# Mutating a nanobody against Archaeoglobus AFULGI_00023410

An arginine in a loop of the target stood out at this site, hydrogen-bonded to two consecutive residues of the starting nanobody's CDR3. Nearby lay a patch of hydrophobic side chains with charged residues around it. The target was the UPF0235 protein AFULGI_00023410 from Archaeoglobus.

Target sequence: MAKVEDAVREAKDGALISVHVSPGSKEVSFSYDEWRRAVEVRIRSPAKEGKANRELLGIFRQIFGEVELVSGEKSRSKVLKVKGSKEEAVEKLRGLIEGR

Starting nanobody: EVQLVESGGGLVQPGGSLRLSCAASGFTFSLYFMSWVRQAPGKGLEWIGRIGLAGRTKYNPSLKSLVTISRDNSKNTLYLQMNSLRAEDTATYYCARASIADILNSSNELEALDYWGQGTTVTVSS

Folding the sequences together gives this model.
């Protein structure tokens, strides 16, 4: 089913997660975008760059603790670095996507 | 089947401390936010606080100085440490869980909770 593993790469001190952000939604939700090989994250904040980034990072901090925006500051396609192994990140993301 | 079983309640003197435990089973504990809620006799529910997947806590501001929430995912157990207990802390204490989606989308902390234990009673009395 979801190949969320393909959105996650092992890194030296954590894991890198490819994310595609959809702003302006009524609710926060998670899905997998097979085309982009990225986790699709719907958020409430408008498309204004700073607000969307703050909400996204806040959400990921609740899930993973320490989170860093590695790339995509001005793009909907982003890479986030989180603490923990690739396997841990995949487990949490799969739970989010399948438990929505 | 989902189970949440609180323990550690009992009689304690004012100024004392108590640690409550909540044993979880029937679900993947590490993927859920966990909360403590209490209900004093004849009163409504009062949210105490919660702990997230990465261990980050959030507390009811009126109780923050009195309580500490922790979790041990290897034991599927949630804890509530209470200190400097007062007579008004007499209540039934409940452990409850919330999915990540419910936490992110709910308008208040009680609304997010989807399963509750049966509670353990704490009595603070001389």
């Amino acid at each position: 089913m979801a190949k969320v593993e393909d959105a996650v790469r092992e890194a030296k001190d954590g894991a890198l997660i490819s994310v595609h952000v959809s702003p302006g939604s009524k609710e926060v939700s998670f899905s997998y975008d097979e085309w982009r090989r990225a986790v699709e994250v719907r958020i409430r904040s408008p498309a204004k760059e700073g607000k969307a980034n703050r909400e996204l990072l806040g959400i990921f901090r609740q899930i993973f603790g320490e989170v860093e925006l590695v790339s995509g500051e001005k793009s909907r396609s982003k890479v986030l670095k989180v603490k923990g192994s690739k396997e841990e990140a995949v487990e949490k993301l799969r739970g989010l996507i399948e438990g929505r | 089947e989902v189970q949440l079983v609180e323990s550690g309640g009992g009689l304690v003197q004012p100024g004392g401390s108590l640690r409550l435990s909540c044993a979880a089973s029937g679900f993947t504990f590490s993927l859920y936010f966990m909360s403590w809620v209490r209900q004093a006799p004849g009163k409504g529910l009062e949210w105490i606080g919660r702990i997230g997947l990465a261990g980050r806590t959030k507390y009811n501001p009126s109780l923050k100085s009195l309580v500490t929430i922790s979790r041990d995912n290897s034991k599927n157990t949630l804890y509530l440490q209470m200190n400097s207990l007062r007579a008004e802390d007499t209540a039934t204490y409940y452990c409850a869980r919330a999915s990540i989606a419910d936490i992110l989308n709910s308008s208040n902390e009680l609304e997010a909770l989807d399963y509750w234990g049966q509670g353990t009673t704490v009595t603070v009395s001389s």

All structures and binding effects here were computed, and none is an experimental finding. Numbering runs sequentially along each chain and follows no antibody scheme. Each variant was made from the incumbent, the best design up to that point.

At the start, the binder's L31 and L53 lay against target K92, F33 against Q62, and A54 against F64. In CDR3, I100 and L104 rested on the hydrophobic patch, while N105 and the backbone of L104 bonded to the arginine, target R44.

Variant 1. The mutation was N to S at position 105, where the asparagine lay against target E27 and hydrogen-bonded to R44 and the V28 backbone. Predicted affinity was lower, and the starting design stayed. The variant could not be placed on the target with confidence; serine may have been too short to reach both partners.

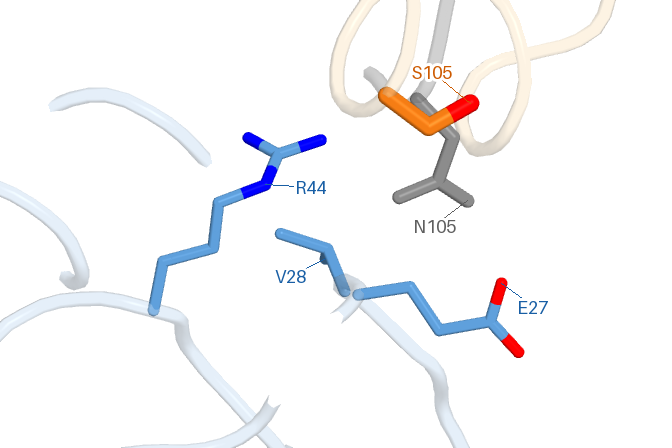
N to S at position 105, with the old side chain in gray, the new one in orange, and target E27, V28 and R44 in blue. Dashes in these pictures mark polar contacts in a single prediction; the text goes by what most predictions agree on, which may be fewer bonds.

Variant 2. I to Y at position 100 replaced the CDR3 side chain that touched the target's helical residues I63 and L96. This was a poorer predicted binder and was dropped. No reliable pose emerged, but a large ring with a polar tip plausibly suited that aliphatic surface less well.

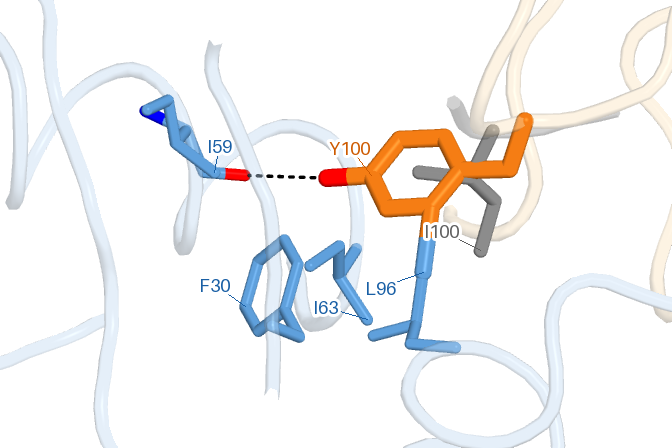
I to Y at position 100, with target F30, I59, I63 and L96.

Variant 3. N to Q at position 105 added a methylene to the side chain that bridged target V28 and R44. Predicted affinity fell, leaving the incumbent in place. The pose was uncertain, though the result suggested that an amide had to sit at the asparagine's distance from the backbone to be useful.

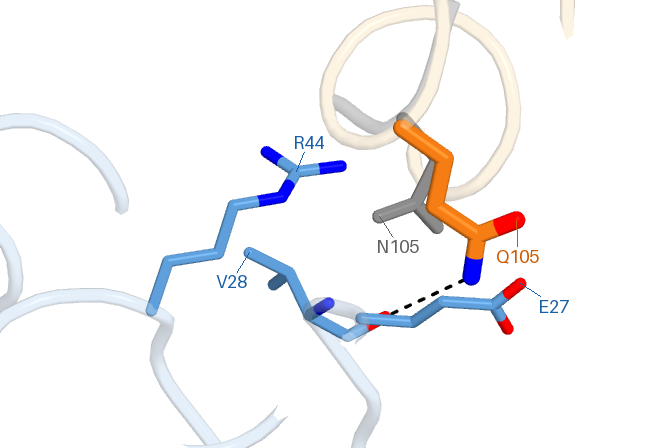
N to Q at position 105, beside target E27, V28 and R44.

Variant 4. A to N at position 54 in CDR2 came with A to L at position 101 in CDR3. A54 had touched target F64, while A101 had no consistent partner. The pair made a better predicted binder, which became the incumbent. N54 lay against target F64 and G65 and hydrogen-bonded to the R61 backbone, L101 reached target F30 and L96, and N105 settled against target V28. Either the added hydrogen bond or the extra hydrophobic burial could have helped; their shares were not separable.

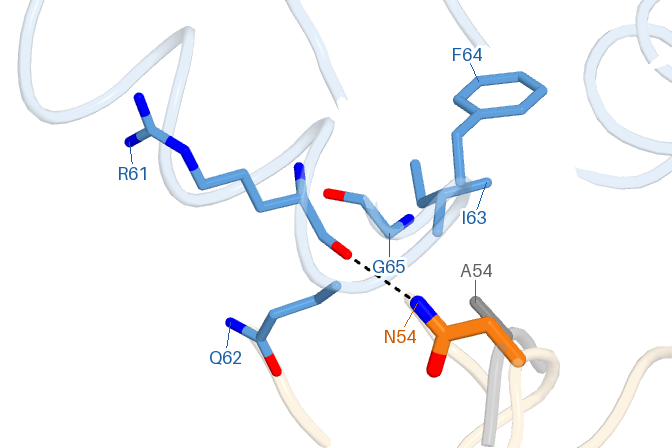
A to N at position 54, with target R61 through G65.

Variant 5. R to D at position 50 reversed the charge of a CDR2 residue that only grazed target Q62. Predicted affinity was essentially unchanged, and R50 was retained. D50 found no lasting partner, although binder L31 picked up target E91. Charge at this peripheral position appeared to matter little.

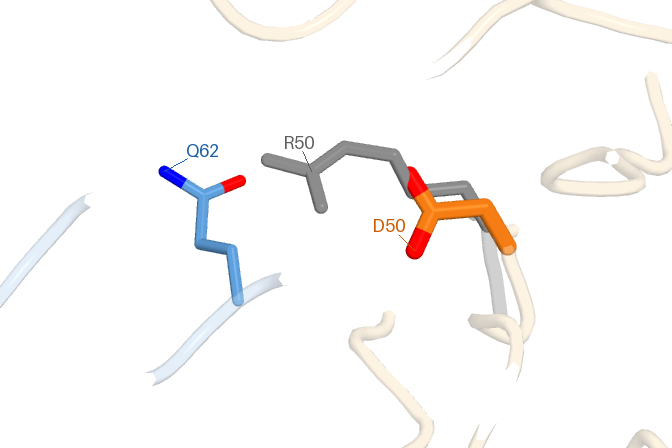
R to D at position 50, near target Q62.

Variant 6. L to D at position 53 was paired with N to S at position 105. L53 in CDR2 had leaned on target K92, and N105 had engaged target E27, V28 and R44. Predicted affinity was much lower, and neither mutation was kept. There was no dependable pose to inspect. The serine had already been unfavorable alone, so the aspartate's part remained unclear.

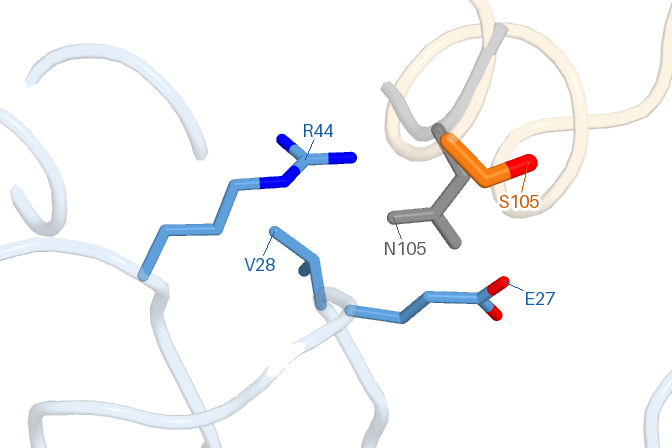
N to S at position 105, with the variant superposed on the earlier design's pose beside target E27, V28 and R44.

Variant 7. I to F at position 100 put an aromatic ring where isoleucine had met target I63 and L96. The result was a poorer predicted binder, so isoleucine stayed. F100 kept both contacts and added target I59 and Q62. Touching more residues evidently did not mean fitting better, and the earlier trouble with tyrosine was probably not just its hydroxyl.

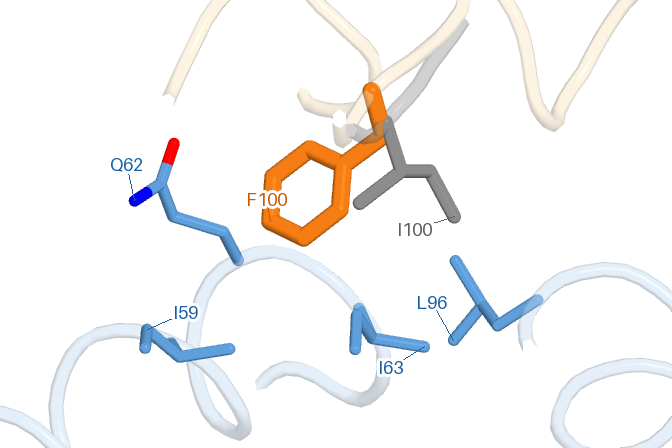
I to F at position 100, among target I59, Q62, I63 and L96.

Variant 8. D to S at position 102 removed a negative charge from a CDR3 residue with no persistent target contact. Predicted affinity was higher, and this became the incumbent. S102 had no partner either, but neighboring L101 gained contact with target G99 and a main-chain hydrogen bond to target R100, while N105 lost target E27. The benefit was presumably indirect, perhaps through the way the loop sat.

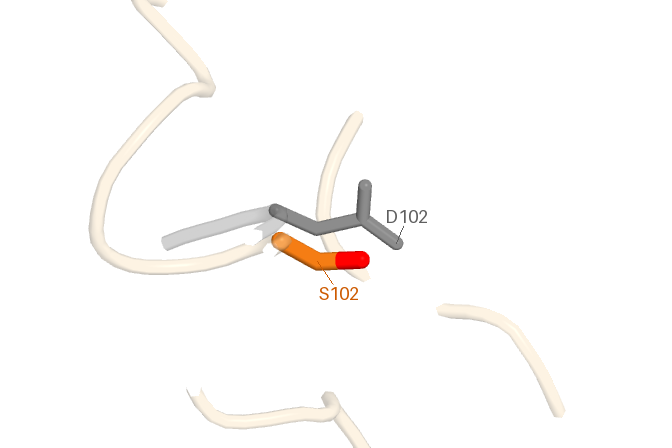
D to S at position 102, with no target residue near enough to show.

Variant 9. The mutation was R to D at position 56, a CDR2 arginine that brushed target R61. It gave a better predicted binder and was carried forward. D56 made no stable contact, though binder N54 gained a hydrogen bond to the target I63 backbone. Relief of repulsion between the two arginines was a likely explanation, and one that required no salt bridge.

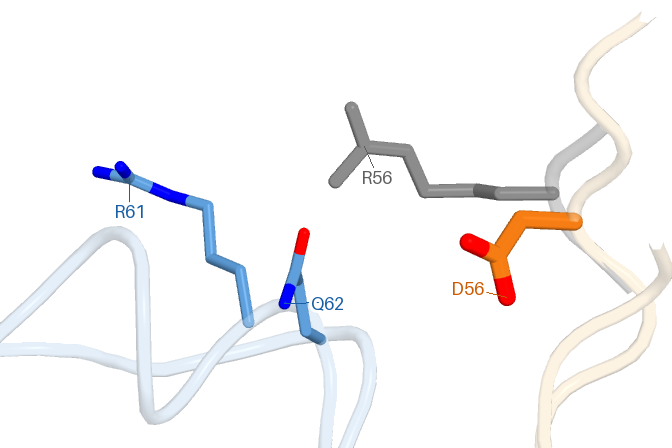
R to D at position 56, with target R61 and Q62.

Variant 10. L to Y at position 31 accompanied L to Y at position 101. L31 in CDR1 had touched target E91 and K92, and L101 had covered target F30, L96, G99 and R100. Predicted affinity dropped sharply, and both leucines stayed. Y31 hydrogen-bonded to target E91 but left K92; Y101 bonded to target E27 and kept only R100 of the old partners. Binder N54 also lost target F64 and I63. The new polar bonds probably could not repay the lost hydrophobic packing, though neither tyrosine was tested alone.

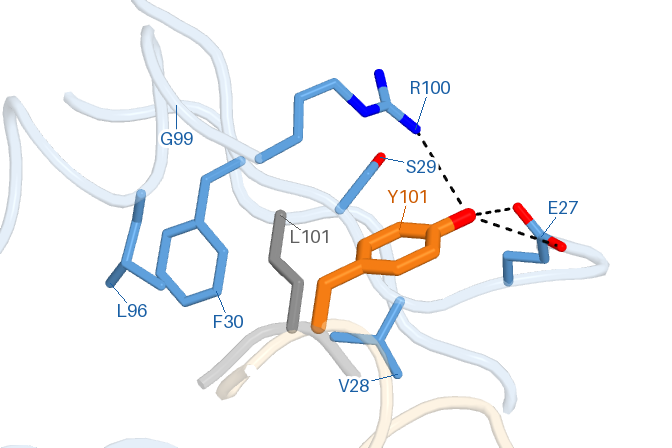
L to Y at position 101, with target E27 through F30, L96, G99 and R100.

Variant 11. I to W at position 100 brought the largest side chain to the contact with target I63 and L96. This was a far poorer predicted binder and was discarded. No trustworthy pose was found, and the indole was probably too bulky for the space.

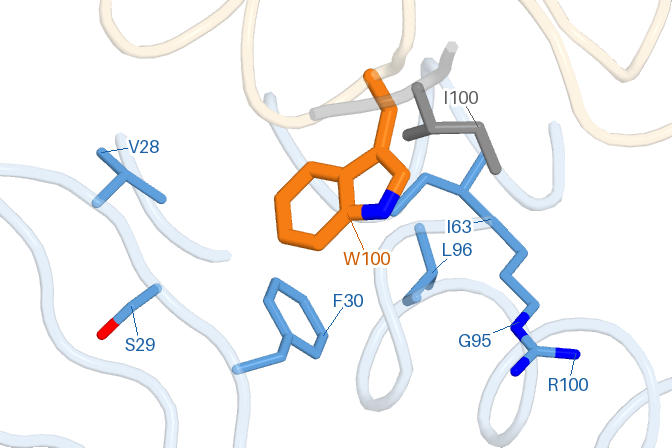
I to W at position 100, with target residues including F30, I63 and L96.

Variant 12. R to L at position 97 changed a residue at the base of CDR3 that had no regular contact with the target. Predicted affinity was much lower, so the arginine remained. L97 had no partner either, while L31 lost target E91 and L101 lost target G99. Those small shifts hardly explained the loss; R97 may have supported the loop's shape from within the nanobody.

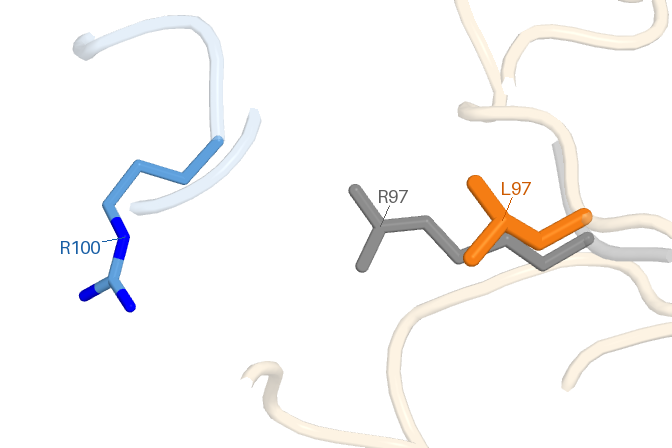
R to L at position 97, with target R100.

Variant 13. R to D at position 97 was combined with L to S at position 101. The arginine had no settled target partner, whereas the leucine lay on target F30, L96, G99 and R100. The incumbent held, as this was a much poorer predicted binder. Neither new residue engaged the target. Binder Y32 met target R100, but L31 lost E91 and N54 lost G65. Lost hydrophobic burial and a disturbed loop could both have contributed.

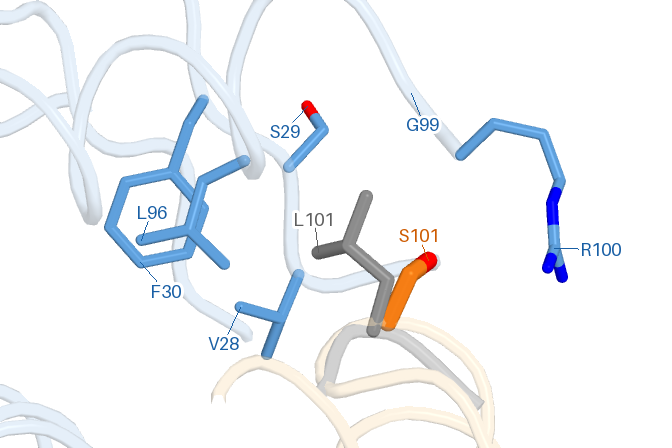
L to S at position 101, with target V28 through F30, L96, G99 and R100.

Variant 14. I to L at position 100 exchanged the residue on target I63 and L96 for its isomer. Predicted affinity fell steeply, and the mutation was dropped. L100 kept both partners and added target Q62, but L31 and L53 lost target E91 and K92 respectively, and N54 traded its bond to the target I63 backbone for one to R61. Moving the side chain's branch point seemed enough to reseat the binder, implying that shape mattered here as well as size.

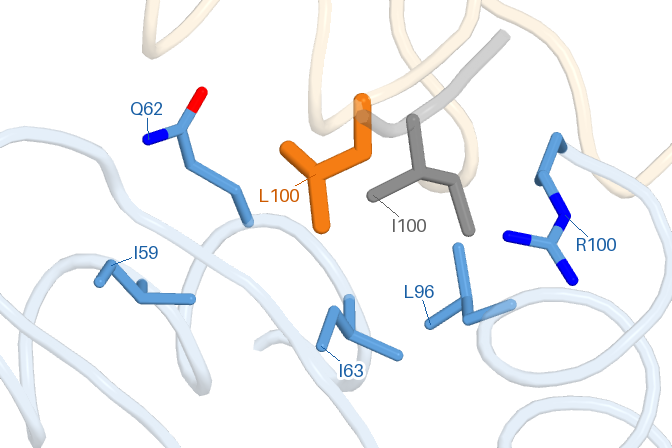
I to L at position 100, with target I59, Q62, I63, L96 and R100.

Variant 15. N to F at position 54 came with N to S at position 105. N54 had bonded to the backbone of target Q62 and I63, and N105 to target V28 and R44. The combination was a far poorer predicted binder and was set aside. It had no convincing pose. Phenylalanine could not have supplied the amide's hydrogen bonds, but its effect was confounded with the serine's.

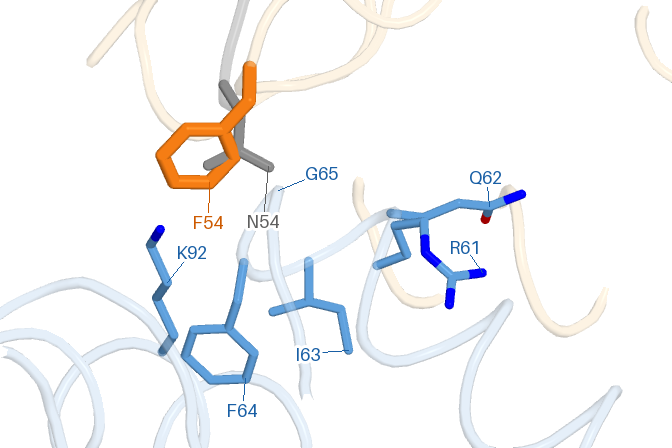
N to F at position 54, with target R61 through G65 and K92.

Variant 16. N to A at position 54 and L to A at position 101 restored the original alanines. N54 had spanned target Q62 through G65, and L101 the patch around target F30 and L96. Predicted affinity was far lower, and the incumbent stood. A54 only skimmed the target and A101 had no firm contact, although binder F33 regained target Q62. Methyl groups were apparently too small at one or both sites.

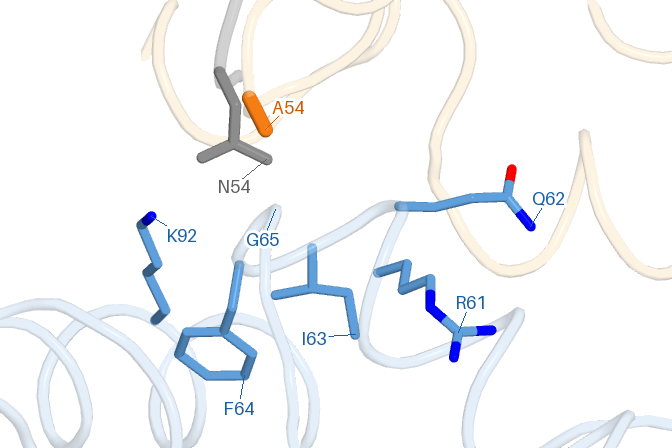
N to A at position 54, with target R61 through G65 and K92.

Variant 17. L to E at position 101 placed a charge where leucine had covered target F30, L96, G99 and R100. A much poorer predicted binder resulted, and leucine was kept. E101 formed a salt bridge with target R100 but left the other partners, and binder L31 and L53 lost contacts too. This single mutation suggested that an ion pair was no substitute for covering the hydrophobic patch.

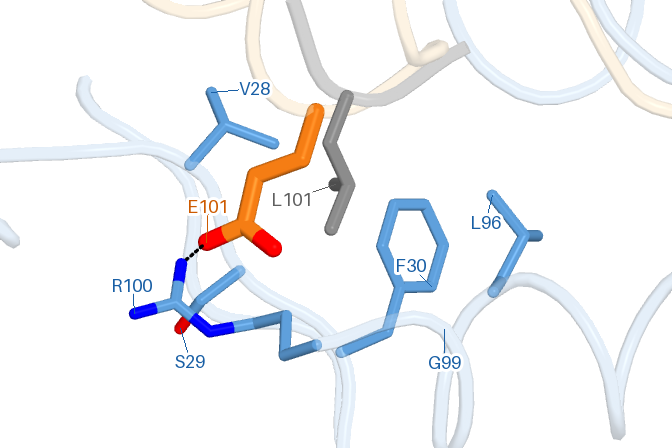
L to E at position 101, with target V28 through F30, L96, G99 and R100.

Variant 18. N to A at position 54 was joined by L to V at position 101, removing the amide bonded to target Q62 and I63 and shortening the side chain on target F30 and L96. Predicted affinity was much lower, and neither was adopted. A54 merely grazed target Q62, F64 and G65, as V101 did target V28, F30 and L96. Valine seemed to lack the reach, though the missing amide may have shared the blame.

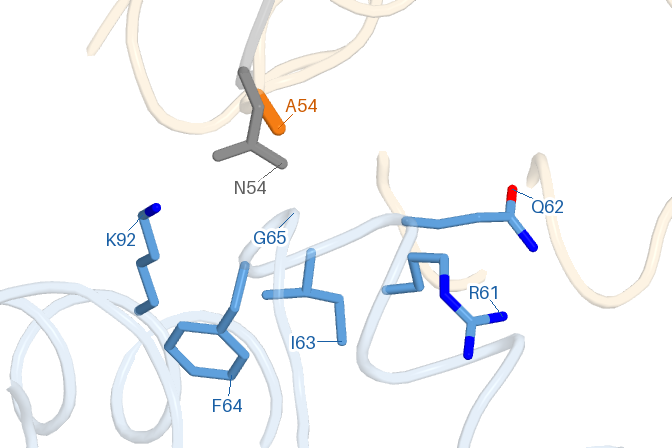
N to A at position 54, beside target R61 through G65 and K92.

Variant 19. N to M at position 105 replaced the amide bonded to target R44 and the V28 backbone with a thioether. This was a far poorer predicted binder, and asparagine stayed. Its placement was uncertain, plausibly because methionine could not reproduce those side-chain hydrogen bonds.

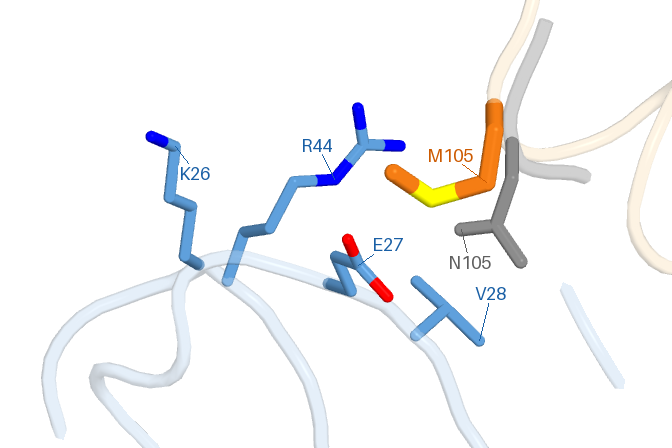
N to M at position 105, with target K26, E27, V28 and R44.

The best design overall was variant 9, with a confidently modelled interface and a predicted affinity far higher than at the start. It carried A to N at position 54, R to D at position 56, A to L at position 101 and D to S at position 102.

Final nanobody: EVQLVESGGGLVQPGGSLRLSCAASGFTFSLYFMSWVRQAPGKGLEWIGRIGLNGDTKYNPSLKSLVTISRDNSKNTLYLQMNSLRAEDTATYYCARASILSILNSSNELEALDYWGQGTTVTVSS

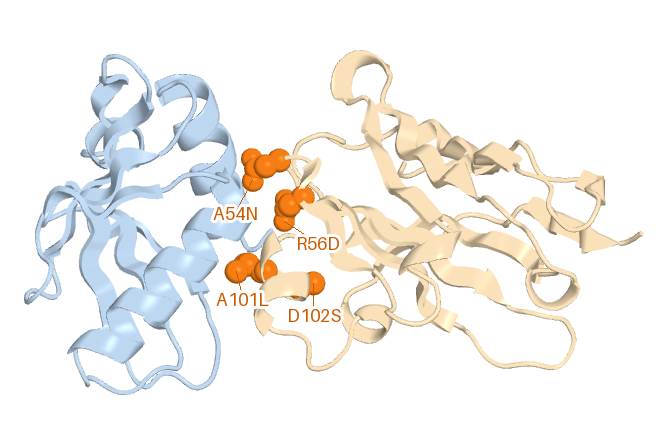
The final complex, with the target in pale blue, the binder in pale orange, and side chains that differ from the start as orange spheres.

The predictions favored an aliphatic CDR3 core: I100 on target I63 and L96, L101 reaching target F30 and L96, and L104, which was never varied, on target V28 and I59. Asparagines that bonded to the target's backbone accompanied it, N54 at Q62 and I63 and N105 at V28, with N105 also holding target R44. Binder L31 and L53 lay against target K92. Away from direct contact, the preferences were aspartate over arginine at position 56, serine over aspartate at 102, and retention of R97.

On the binder, the predictions disfavored aromatics or even leucine at position 100, and serine, glutamine or methionine at 105. Glutamate at 101 was costly, as was every combination that put a smaller residue or tyrosine there or removed the amide at 54. Within the hydrophobic patch, a closely fitting shape appeared to do more for predicted affinity than extra contacts or a new salt bridge.